Scientist: How does a binder cover a surface where nonpolar side chains lie among acidic ones? Burying the former is favorable, but the latter are costly to strip of water. That is the problem this nanobody faces on a metallophosphoesterase family protein from Brevibacterium.

The target sequence is: MSTRFFTSDLHLGHDFVARTRGFDSADEHDAAILDAWASTVGARDQVWVLGDLTMSDHRRAIEQIAKLPGTKHLIAGNHDACHPMHRRAHTRQREYFAAFESVQTMATMKIADQKVLLSHFPYTGDHAGTNDRYPHVRLRDEGYPLLCGHVHDEWAIQEAQFNVGVDVAEAFAPFAEPAIAAWLKERT

The starting nanobody is: QVQLVESGGGLVQAGDSLRVSCAGSGFTFDVYRMGWFRQAPGKEREFVASISTTGRPTYADSVRGRFTISRDNAESMMYLQMNSLKPEDTAVYYCAATLVGGPFEPDPEKYSYWGQGTQVTVSS

Modelled complex:
């Protein structure tokens, strides 16, 4: 039986982010992130990555993810070259298909018999500050539960928003659908 | 509905051991990180220990080496074995659960569900 997993904000190859997460180097950080995924996700599972794979070496990050288990789907974030907010995004989507079966800016799915939206950006909220950046790419809050990233460790759950970023995940591992389902049932 | 129920508290003498338990119901126990917090009169609630969904423990420095946290996912139970108790361990001990949190999650604000607490009193 296959399982859907959710993760976000990997920031592979980023020395500063690695240090804020308690690693001495980007190499140690990347190894821990990739190992957490490989230890958790089976070959027949799905992984929905809600963006921000890396801030710089996109080709390398895509190659690293391609080697990981599972069928992968990307919901692009602000640091992903393929996100339409970037002027050249239309020329940067094909390279992502080396690792991902789909590249989108949002998605919908059913979890625990509820319609759930996926986006890199929350309805409201941002990291390391009070301003909500990128208002033009945020989904309108019409009451649907949202899986998101972007806010890193600012919050894990806020109202109808569940942050699936590695900063709020146990051992940096992807969140399994049963955890999301438990949250959704709690809300009702 | 979600319930967390602590038991096993009591009055003991310094140096004694005590085991407190937490029974979970109304939710999928094995997808939650579980934690023990404590609150002494007039103080803030403080982190004691937590245990991951797969059984990896984390301890506050003040209890490391004396306390052991464990969980039984099949029975939806969490335990705290408290050895070499000191008067400063006197507090109400709370069971807590969260779906989220980093590898070490001492912040009580990150926990969604709480028990009513069980009193542990250690006399000198």
């Amino acid at each position: 039986m296959s399982t859907r997993f959710f993760t976000s904000d990997l920031h592979l190859g980023h020395d500063f982010v690695a240090r804020t997460r308690g690693f001495d180097s980007a190499d140690e950080h990347d190894a821990a992130i990739l190992d957490a995924w490989a230890s958790t996700v089976g070959a027949r599972d799905q992984v929905w990555v809600l963006g921000d794979l890396t801030m710089s070496d996109h080709r390398r990050a895509i190659e690293q993810i391609a080697k990981l288990p599972g069928t992968k789907h990307l919901i692009a974030g602000n640091h992903d070259a393929c996100h339409p907010m970037h002027r050249r995004a239309h020329t940067r989507q094909r390279e992502y298909f080396a690792a991902f079966e789909s590249v989108q800016t949002m998605a919908t799915m059913k979890i625990a018999d509820q319609k759930v939206l996926l986006s890199h950006f929350p309805y409201t909220g941002d990291h390391a500050g009070t301003n909500d950046r990128y208002p033009h790419v945020r989904l309108r809050d019409e009451g649907y539960p949202l899986l998101c990233g972007h806010v890193h460790d600012e919050w894990a759950i806020q109202e109808a928003q569940f942050n699936v970023g590695v900063d709020v995940a146990e051992a940096f591992a992807p969140f399994a659908e049963p955890a999301i389902a438990a949250w959704l049932k709690e809300r009702t | 509905q979600v319930q967390l129920v602590e038991s096993g508290g009591g009055l003991v003498q310094a140096g004694d051991s005590l085991r407190v338990s937490c029974a979970g119901s109304g939710f999928t126990f094995d997808v939650y990180r579980m934690g023990w917090f404590r609150q002494a009169p007039g103080k803030e609630r403080e982190f004691v220990a937590s245990i991951s969904t797969t059984g990896r423990p984390t301890y506050a420095d003040s209890v490391r080496g004396r306390f052991t946290i464990s969980r039984d996912n099949a029975e939806s139970m969490m335990y705290l074995q408290m050895n070499s108790l000191k008067p400063e361990d006197t507090a109400v001990y709370y069971c807590a659960a969260t779906l989220v949190g980093g590898p070490f999650e001492p912040d009580p604000e990150k926990y969604s569900y709480w028990g009513q607490g069980t009193q542990v009193t250690v006399s000198s």

Colleague: All the structures and binding outcomes here come from computation, not measurement. Numbering runs sequentially along each chain, without an antibody scheme.

Scientist: The first round is G102R/Y113T, both in the binder's CDR3. What do the original residues touch?

Colleague: The starting design has no reliable placement on the target, so we can't say. Computed binding stays about level, and the variant is just as unsettled. The start remains our reference, the design to beat.

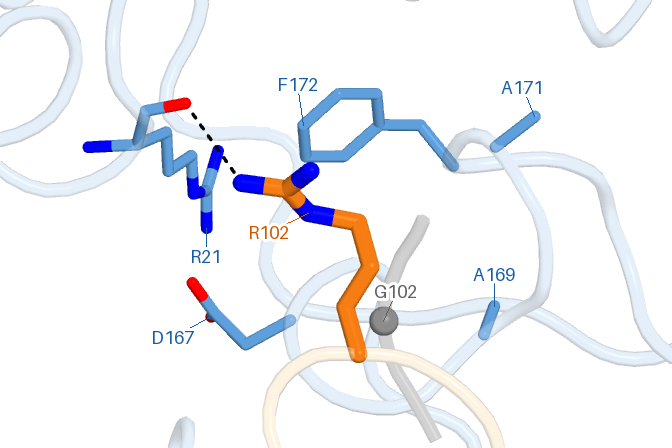
G102R near target Arg21, Asp167, Ala169, Ala171 and Phe172, with the old side chain gray, the new one orange and target residues blue. Only one of the repeated predictions is pictured each time, with dashes for its possible hydrogen bonds; only those that persist from model to model count as bonds in the text.

Scientist: What about L99F, also in CDR3?

Colleague: Leu99 has no assignable contacts yet. The variant is a poorer predicted binder and is dropped. With neither design convincingly docked, there is no structural explanation.

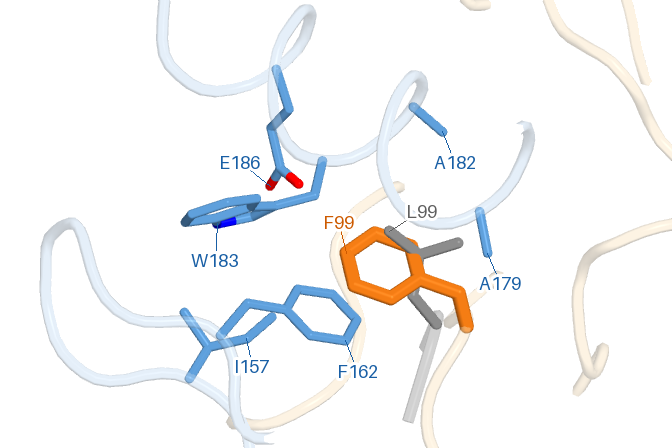
L99F with target Ile157, Phe162, Ala179, Ala182, Trp183 and Glu186.

Scientist: And P103R, in the same loop?

Colleague: Pro103's partners are likewise unknown. Computed binding goes up sharply, and a well-defined complex appears. Arg103 lies against target Asp153 and forms a salt bridge with it. That pairing probably anchors the loop, though removing proline's backbone constraint may also help. This becomes the reference.

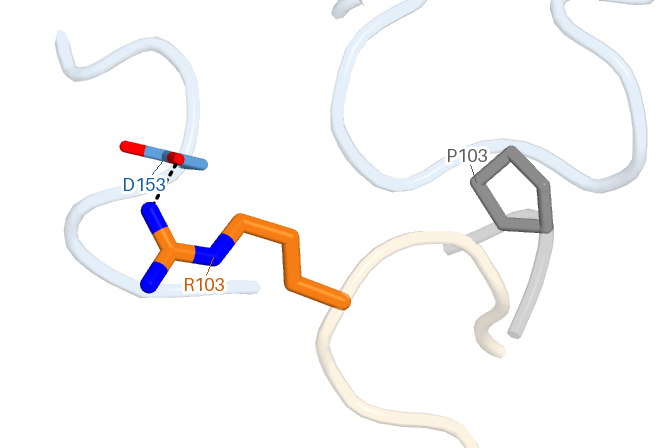
P103R with target Asp153, the old binder laid onto the new pose.

Scientist: Next is Y113K. What does the tyrosine do?

Colleague: It rests against Glu186 on a target helix. The mutation is expected to reduce affinity, so Tyr113 stays. Lysine does make a salt bridge with Glu186, and binder Gly102 gains a backbone hydrogen bond to target Ala169, but binder Thr53 loses its hydrogen bond to target Glu170. An exposed charge pair may not repay the loss of a broad ring.

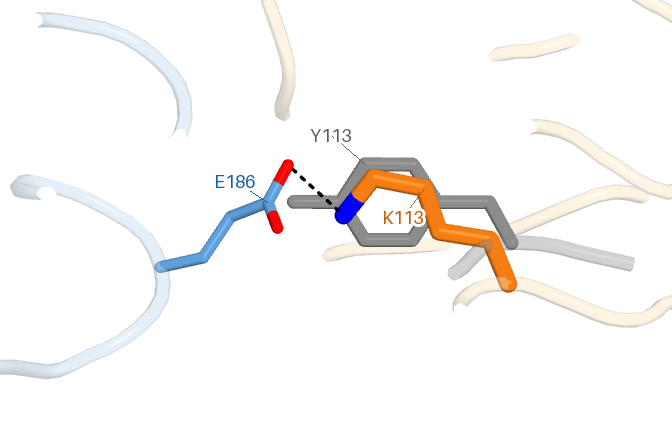
Y113K with target Glu186.

Scientist: How does T54N/L99K fare?

Colleague: Thr54, in CDR2, only grazes target Glu170, while Leu99 sits against Ala179, Ala182 and Trp183 on the target helix. The pair is predicted to bind far more weakly, with no dependable docking, and is discarded. I suspect the charge placed on a nonpolar patch, but this round can't separate the mutations.

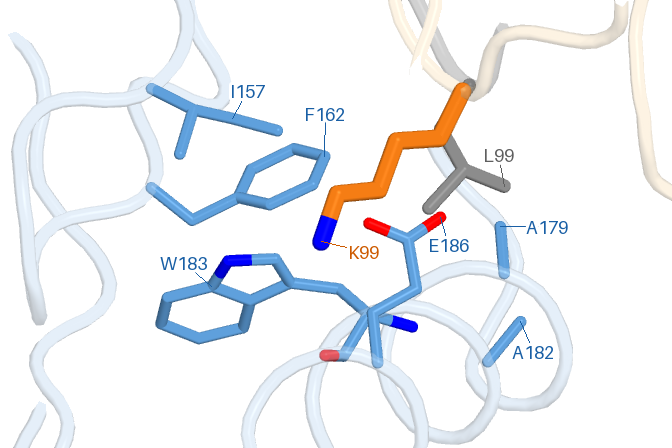
L99K laid onto the earlier pose, with target Ile157, Phe162, Ala179, Ala182, Trp183 and Glu186.

Scientist: Take G101M/F104D, both in CDR3.

Colleague: Gly101 makes a backbone-to-backbone hydrogen bond with target Val168, and Phe104 covers target Trp155, Ala156 and Val168. Predicted affinity hardly moves, so the reference stands. Asp104 has no lasting contact, and binder Leu99 and Val100 let go of target Ala179 and Ile157. However, Met101 meets target Ala169 and binder Thr54 hydrogen-bonds to target Glu170, so gains may offset losses.

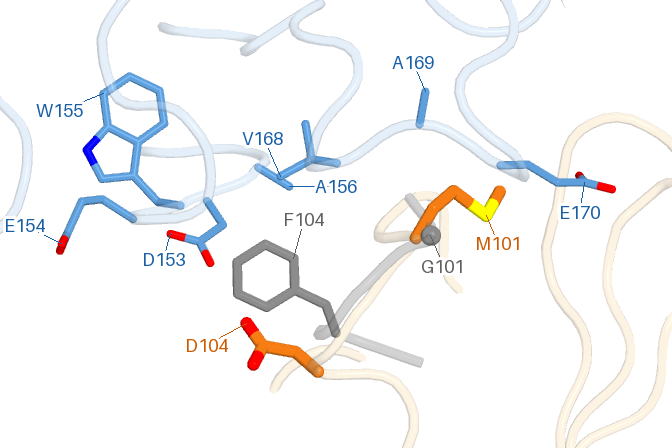
G101M/F104D with target Asp153, Glu154, Trp155, Ala156, Val168, Ala169 and Glu170.

Scientist: What about G101A, at the glycine bonded to Val168?

Colleague: It is expected to enhance affinity and is carried forward. Ala101 touches target Glu170, which also gains a salt bridge with binder Arg33. The bond to Val168 drops out, as does the packing of Leu99 on Ala179 and Arg103 on Asp153. A methyl group plausibly steadies the loop while taking little room.

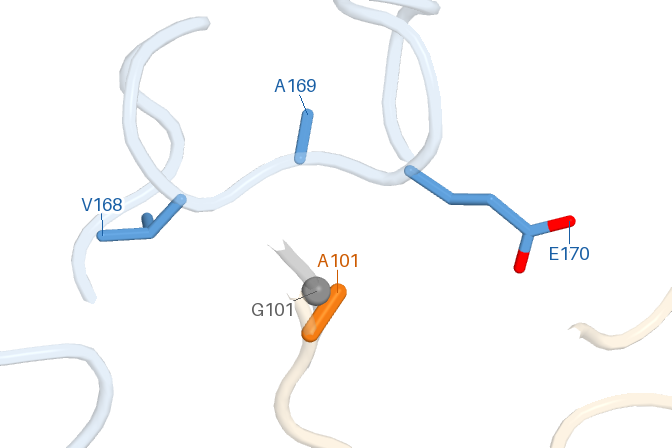
G101A with target Val168, Ala169 and Glu170.

Scientist: Then comes T58D/K110A, in CDR2 and CDR3.

Colleague: Neither original residue has a persistent target contact. The variant is a better predicted binder and becomes the reference. The new residues make no lasting contact either, yet binder Leu99 now reaches target Phe162 and Ala179, and Ala101 recovers the backbone bond to Val168. Binder Thr53 loses its hold on Glu170. The effect looks indirect, and neither mutation can be credited alone.

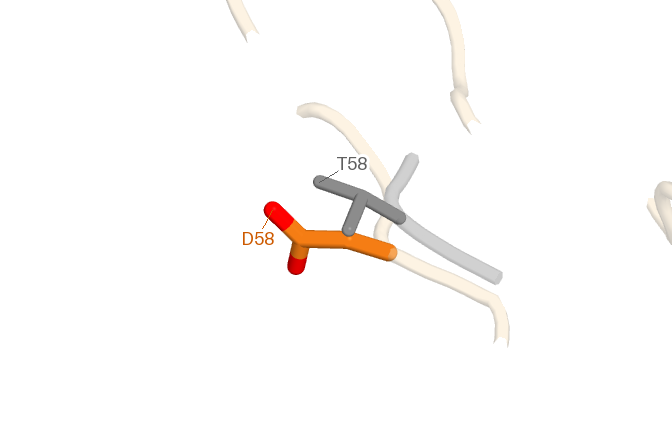
T58D, with no target residue close enough to draw.

Scientist: What does F104Y do?

Colleague: Phe104 now lies against target Asp153, Trp155, Ala156 and Val168. Computed binding is essentially unchanged, and phenylalanine stays. Tyrosine keeps most of that packing and hydrogen-bonds to the backbone of target Asp153, Glu154 and Trp155. Those bonds may merely replace ones made with water.

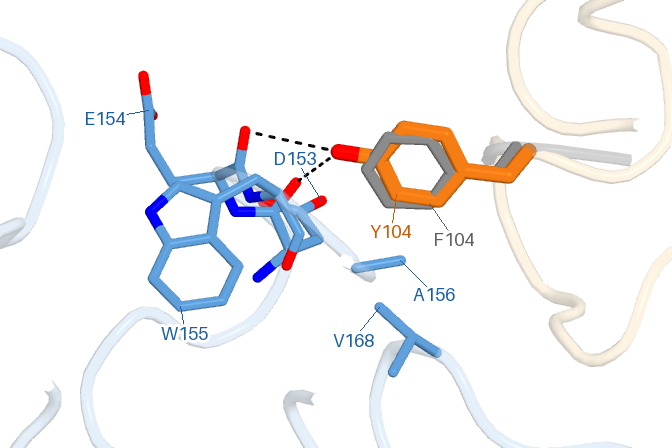
F104Y with target Asp153, Glu154, Trp155, Ala156 and Val168.

Scientist: And A101I/Y113N?

Colleague: Ala101 bonds to target Val168 and nestles against Ala169 and Glu170, while Tyr113 leans on Glu186. Computed binding goes down steeply, so neither is kept. Ile101 retains only the Glu170 contact. Asn113 hydrogen-bonds to Glu186 and binder Ser52 to Glu170, but Leu99 loses Phe162, and Phe104 loses Asp153 and Ala156. The branched isoleucine may displace the loop, though losing the tyrosine ring could matter too.

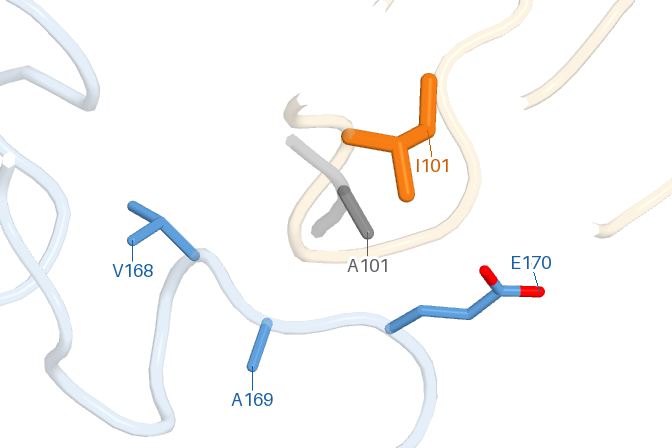
A101I with target Val168, Ala169 and Glu170.

Scientist: How about E105P, in CDR3?

Colleague: Glu105 sits near target Glu170, a like charge. The variant is predicted to bind about as tightly and isn't adopted. Proline has no steady contact there. Perhaps the repulsion is mild, or proline's rigidity cancels the relief.

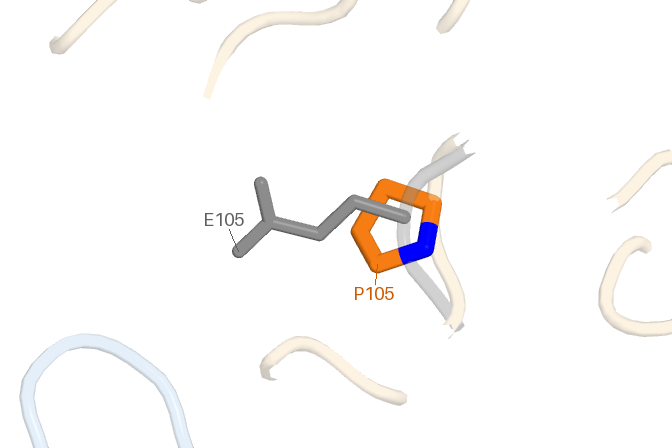
E105P, with no target residue near enough to show.

Scientist: Now R56G/F104P.

Colleague: Arg56, in CDR2, brushes target Ala171, and Phe104 covers the patch around Trp155. This is a much poorer predicted binder with no credible placement, so the reference holds. Aspartate at 104 was tolerated alongside G101M, so losing the ring may not be the whole story. Proline could distort the loop, and R56G may contribute.

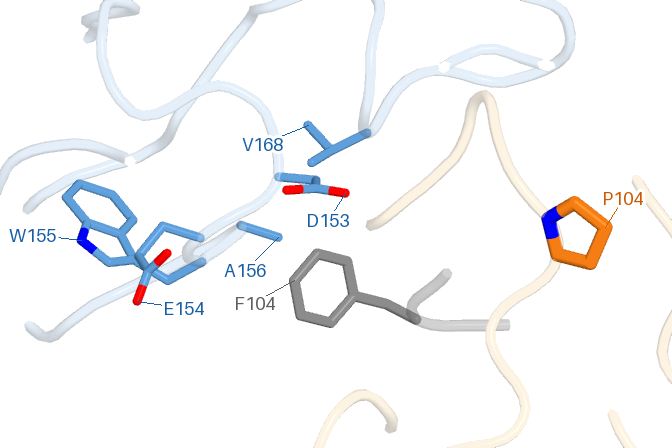
F104P laid onto the earlier pose, with target Asp153, Glu154, Trp155, Ala156 and Val168.

Scientist: What happens with T28D, in CDR1?

Colleague: Thr28 makes no regular contact with the target. Expected affinity is much the same, and the mutation is left out. Aspartate also stays clear, presumably facing solvent.

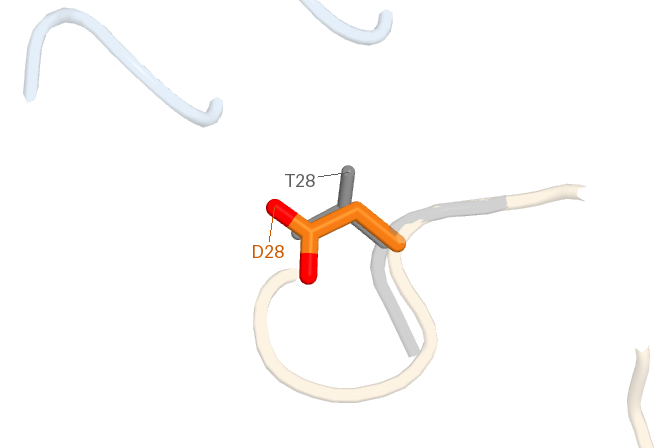
T28D, with no target residue within drawing range.

Scientist: And L99K by itself?

Colleague: Leu99 is seated among target Phe162, Ala179, Ala182 and Trp183. The mutation is expected to reduce affinity severely and is rejected. The complex is no longer well defined, probably because lysine's charge is costly to bury among those side chains. L99K alone could therefore account for the T54N/L99K result.

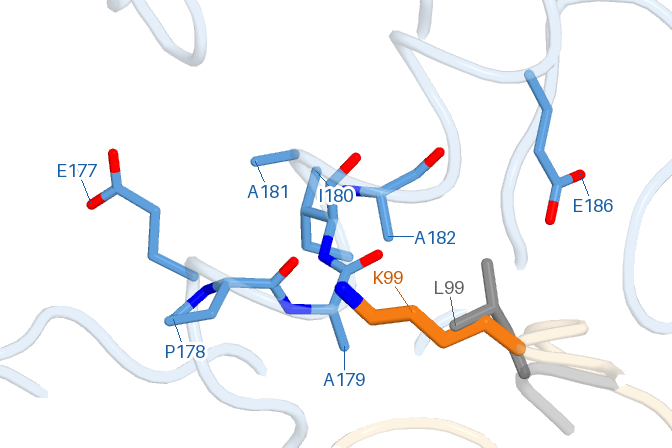
L99K laid onto the earlier pose, with target Glu177, Pro178, Ala179, Ile180, Ala181, Ala182 and Glu186.

Scientist: What if F104Y/E105P come together?

Colleague: They replace the ring on the Trp155 patch and the acid near Glu170. Computed binding shows no real change, and the reference stays. Tyr104 keeps the packing and adds its bonds to the target backbone, while Pro105 has no stable partner. Combining them reveals no hidden benefit.

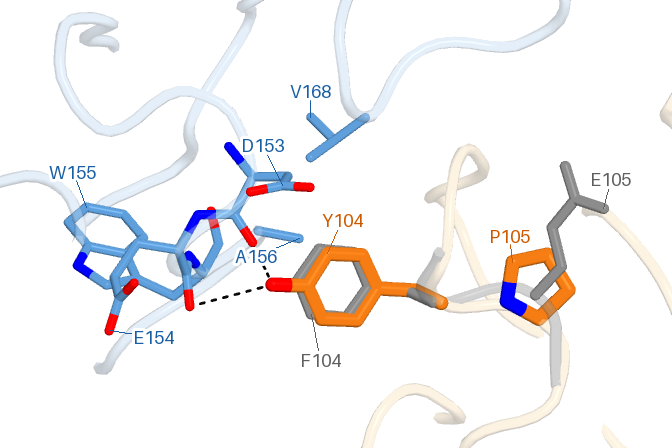
F104Y/E105P with target Asp153, Glu154, Trp155, Ala156 and Val168.

Scientist: What about reversing a CDR3 charge with E109R?

Colleague: Glu109 doesn't engage the target. The variant is neither a better nor a poorer predicted binder and isn't retained. Arginine finds no partner either, suggesting that positive charge needs precise placement to help.

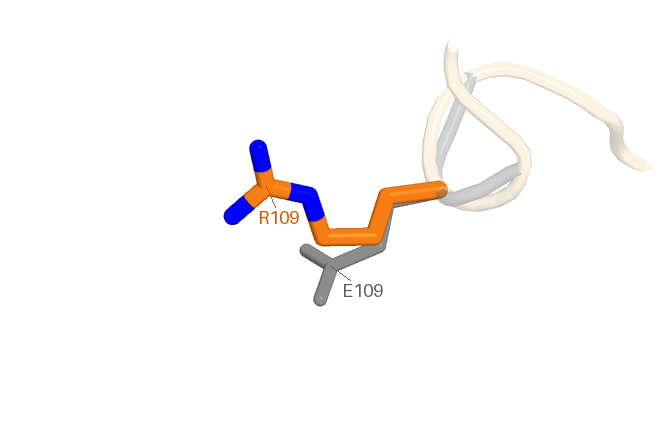
E109R, with no target residue close enough to appear.

Scientist: And F104Y/E109R?

Colleague: Phe104 starts on its usual patch, and Glu109 off the interface. Predicted affinity again holds level, so both are left out. Tyr104 packs and hydrogen-bonds to the target backbone from Asp153 to Trp155, and Arg109 stays unpaired, consistent with their separate results.

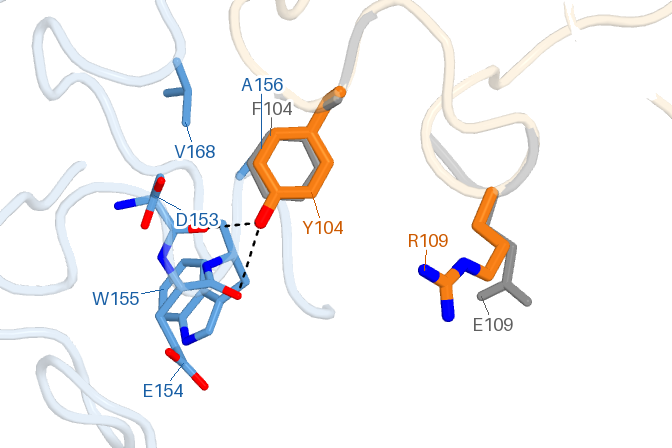
F104Y/E109R with target Asp153, Glu154, Trp155, Ala156 and Val168.

Scientist: Which design comes out best overall?

Colleague: The one carrying T58D/G101A/P103R/K110A. It has a well-defined modelled interface and is predicted to bind far more tightly than the start.

Its sequence is: QVQLVESGGGLVQAGDSLRVSCAGSGFTFDVYRMGWFRQAPGKEREFVASISTTGRPDYADSVRGRFTISRDNAESMMYLQMNSLKPEDTAVYYCAATLVAGRFEPDPEAYSYWGQGTQVTVSS

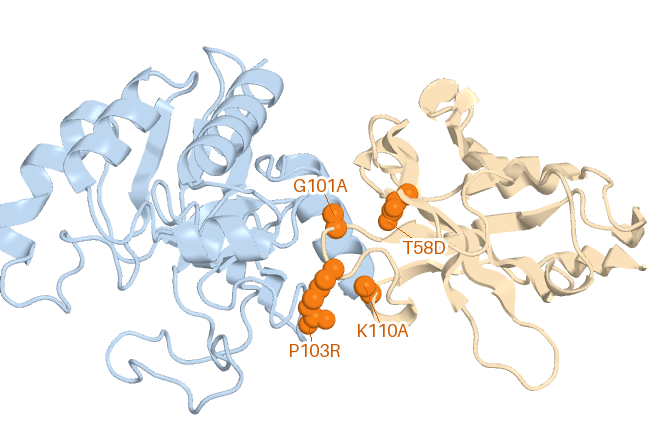
The whole final complex, target pale blue and binder pale orange, with side chains that differ from the start as orange spheres.

Scientist: So what does this target want from a binder?

Colleague: The predictions favor a CDR3 that combines nonpolar packing with well-placed charge. They favor binder Arg103 against target Asp153, leucine at 99 among Phe162, Ala179, Ala182 and Trp183, and Val100 against Ala156 and Ile157. Alanine suits 101, beside target Val168 to Glu170, and phenylalanine or tyrosine serves equally at 104, over Trp155.

Around that core, binder Arg33 pairs with target Glu170, Val31 touches Pro178 and Ala179, and Tyr32, Ser112 and Tyr113 meet Glu186. Asp58 and Ala110 help as a pair, apparently indirectly.

The predictions disfavor lysine at 99 or 113 and, less clearly, phenylalanine at 99. Isoleucine at 101, asparagine at 113 and proline at 104 are suspect, though each appears only in a combination. Extra hydrogen bonds or unpaired charges do not by themselves raise computed binding.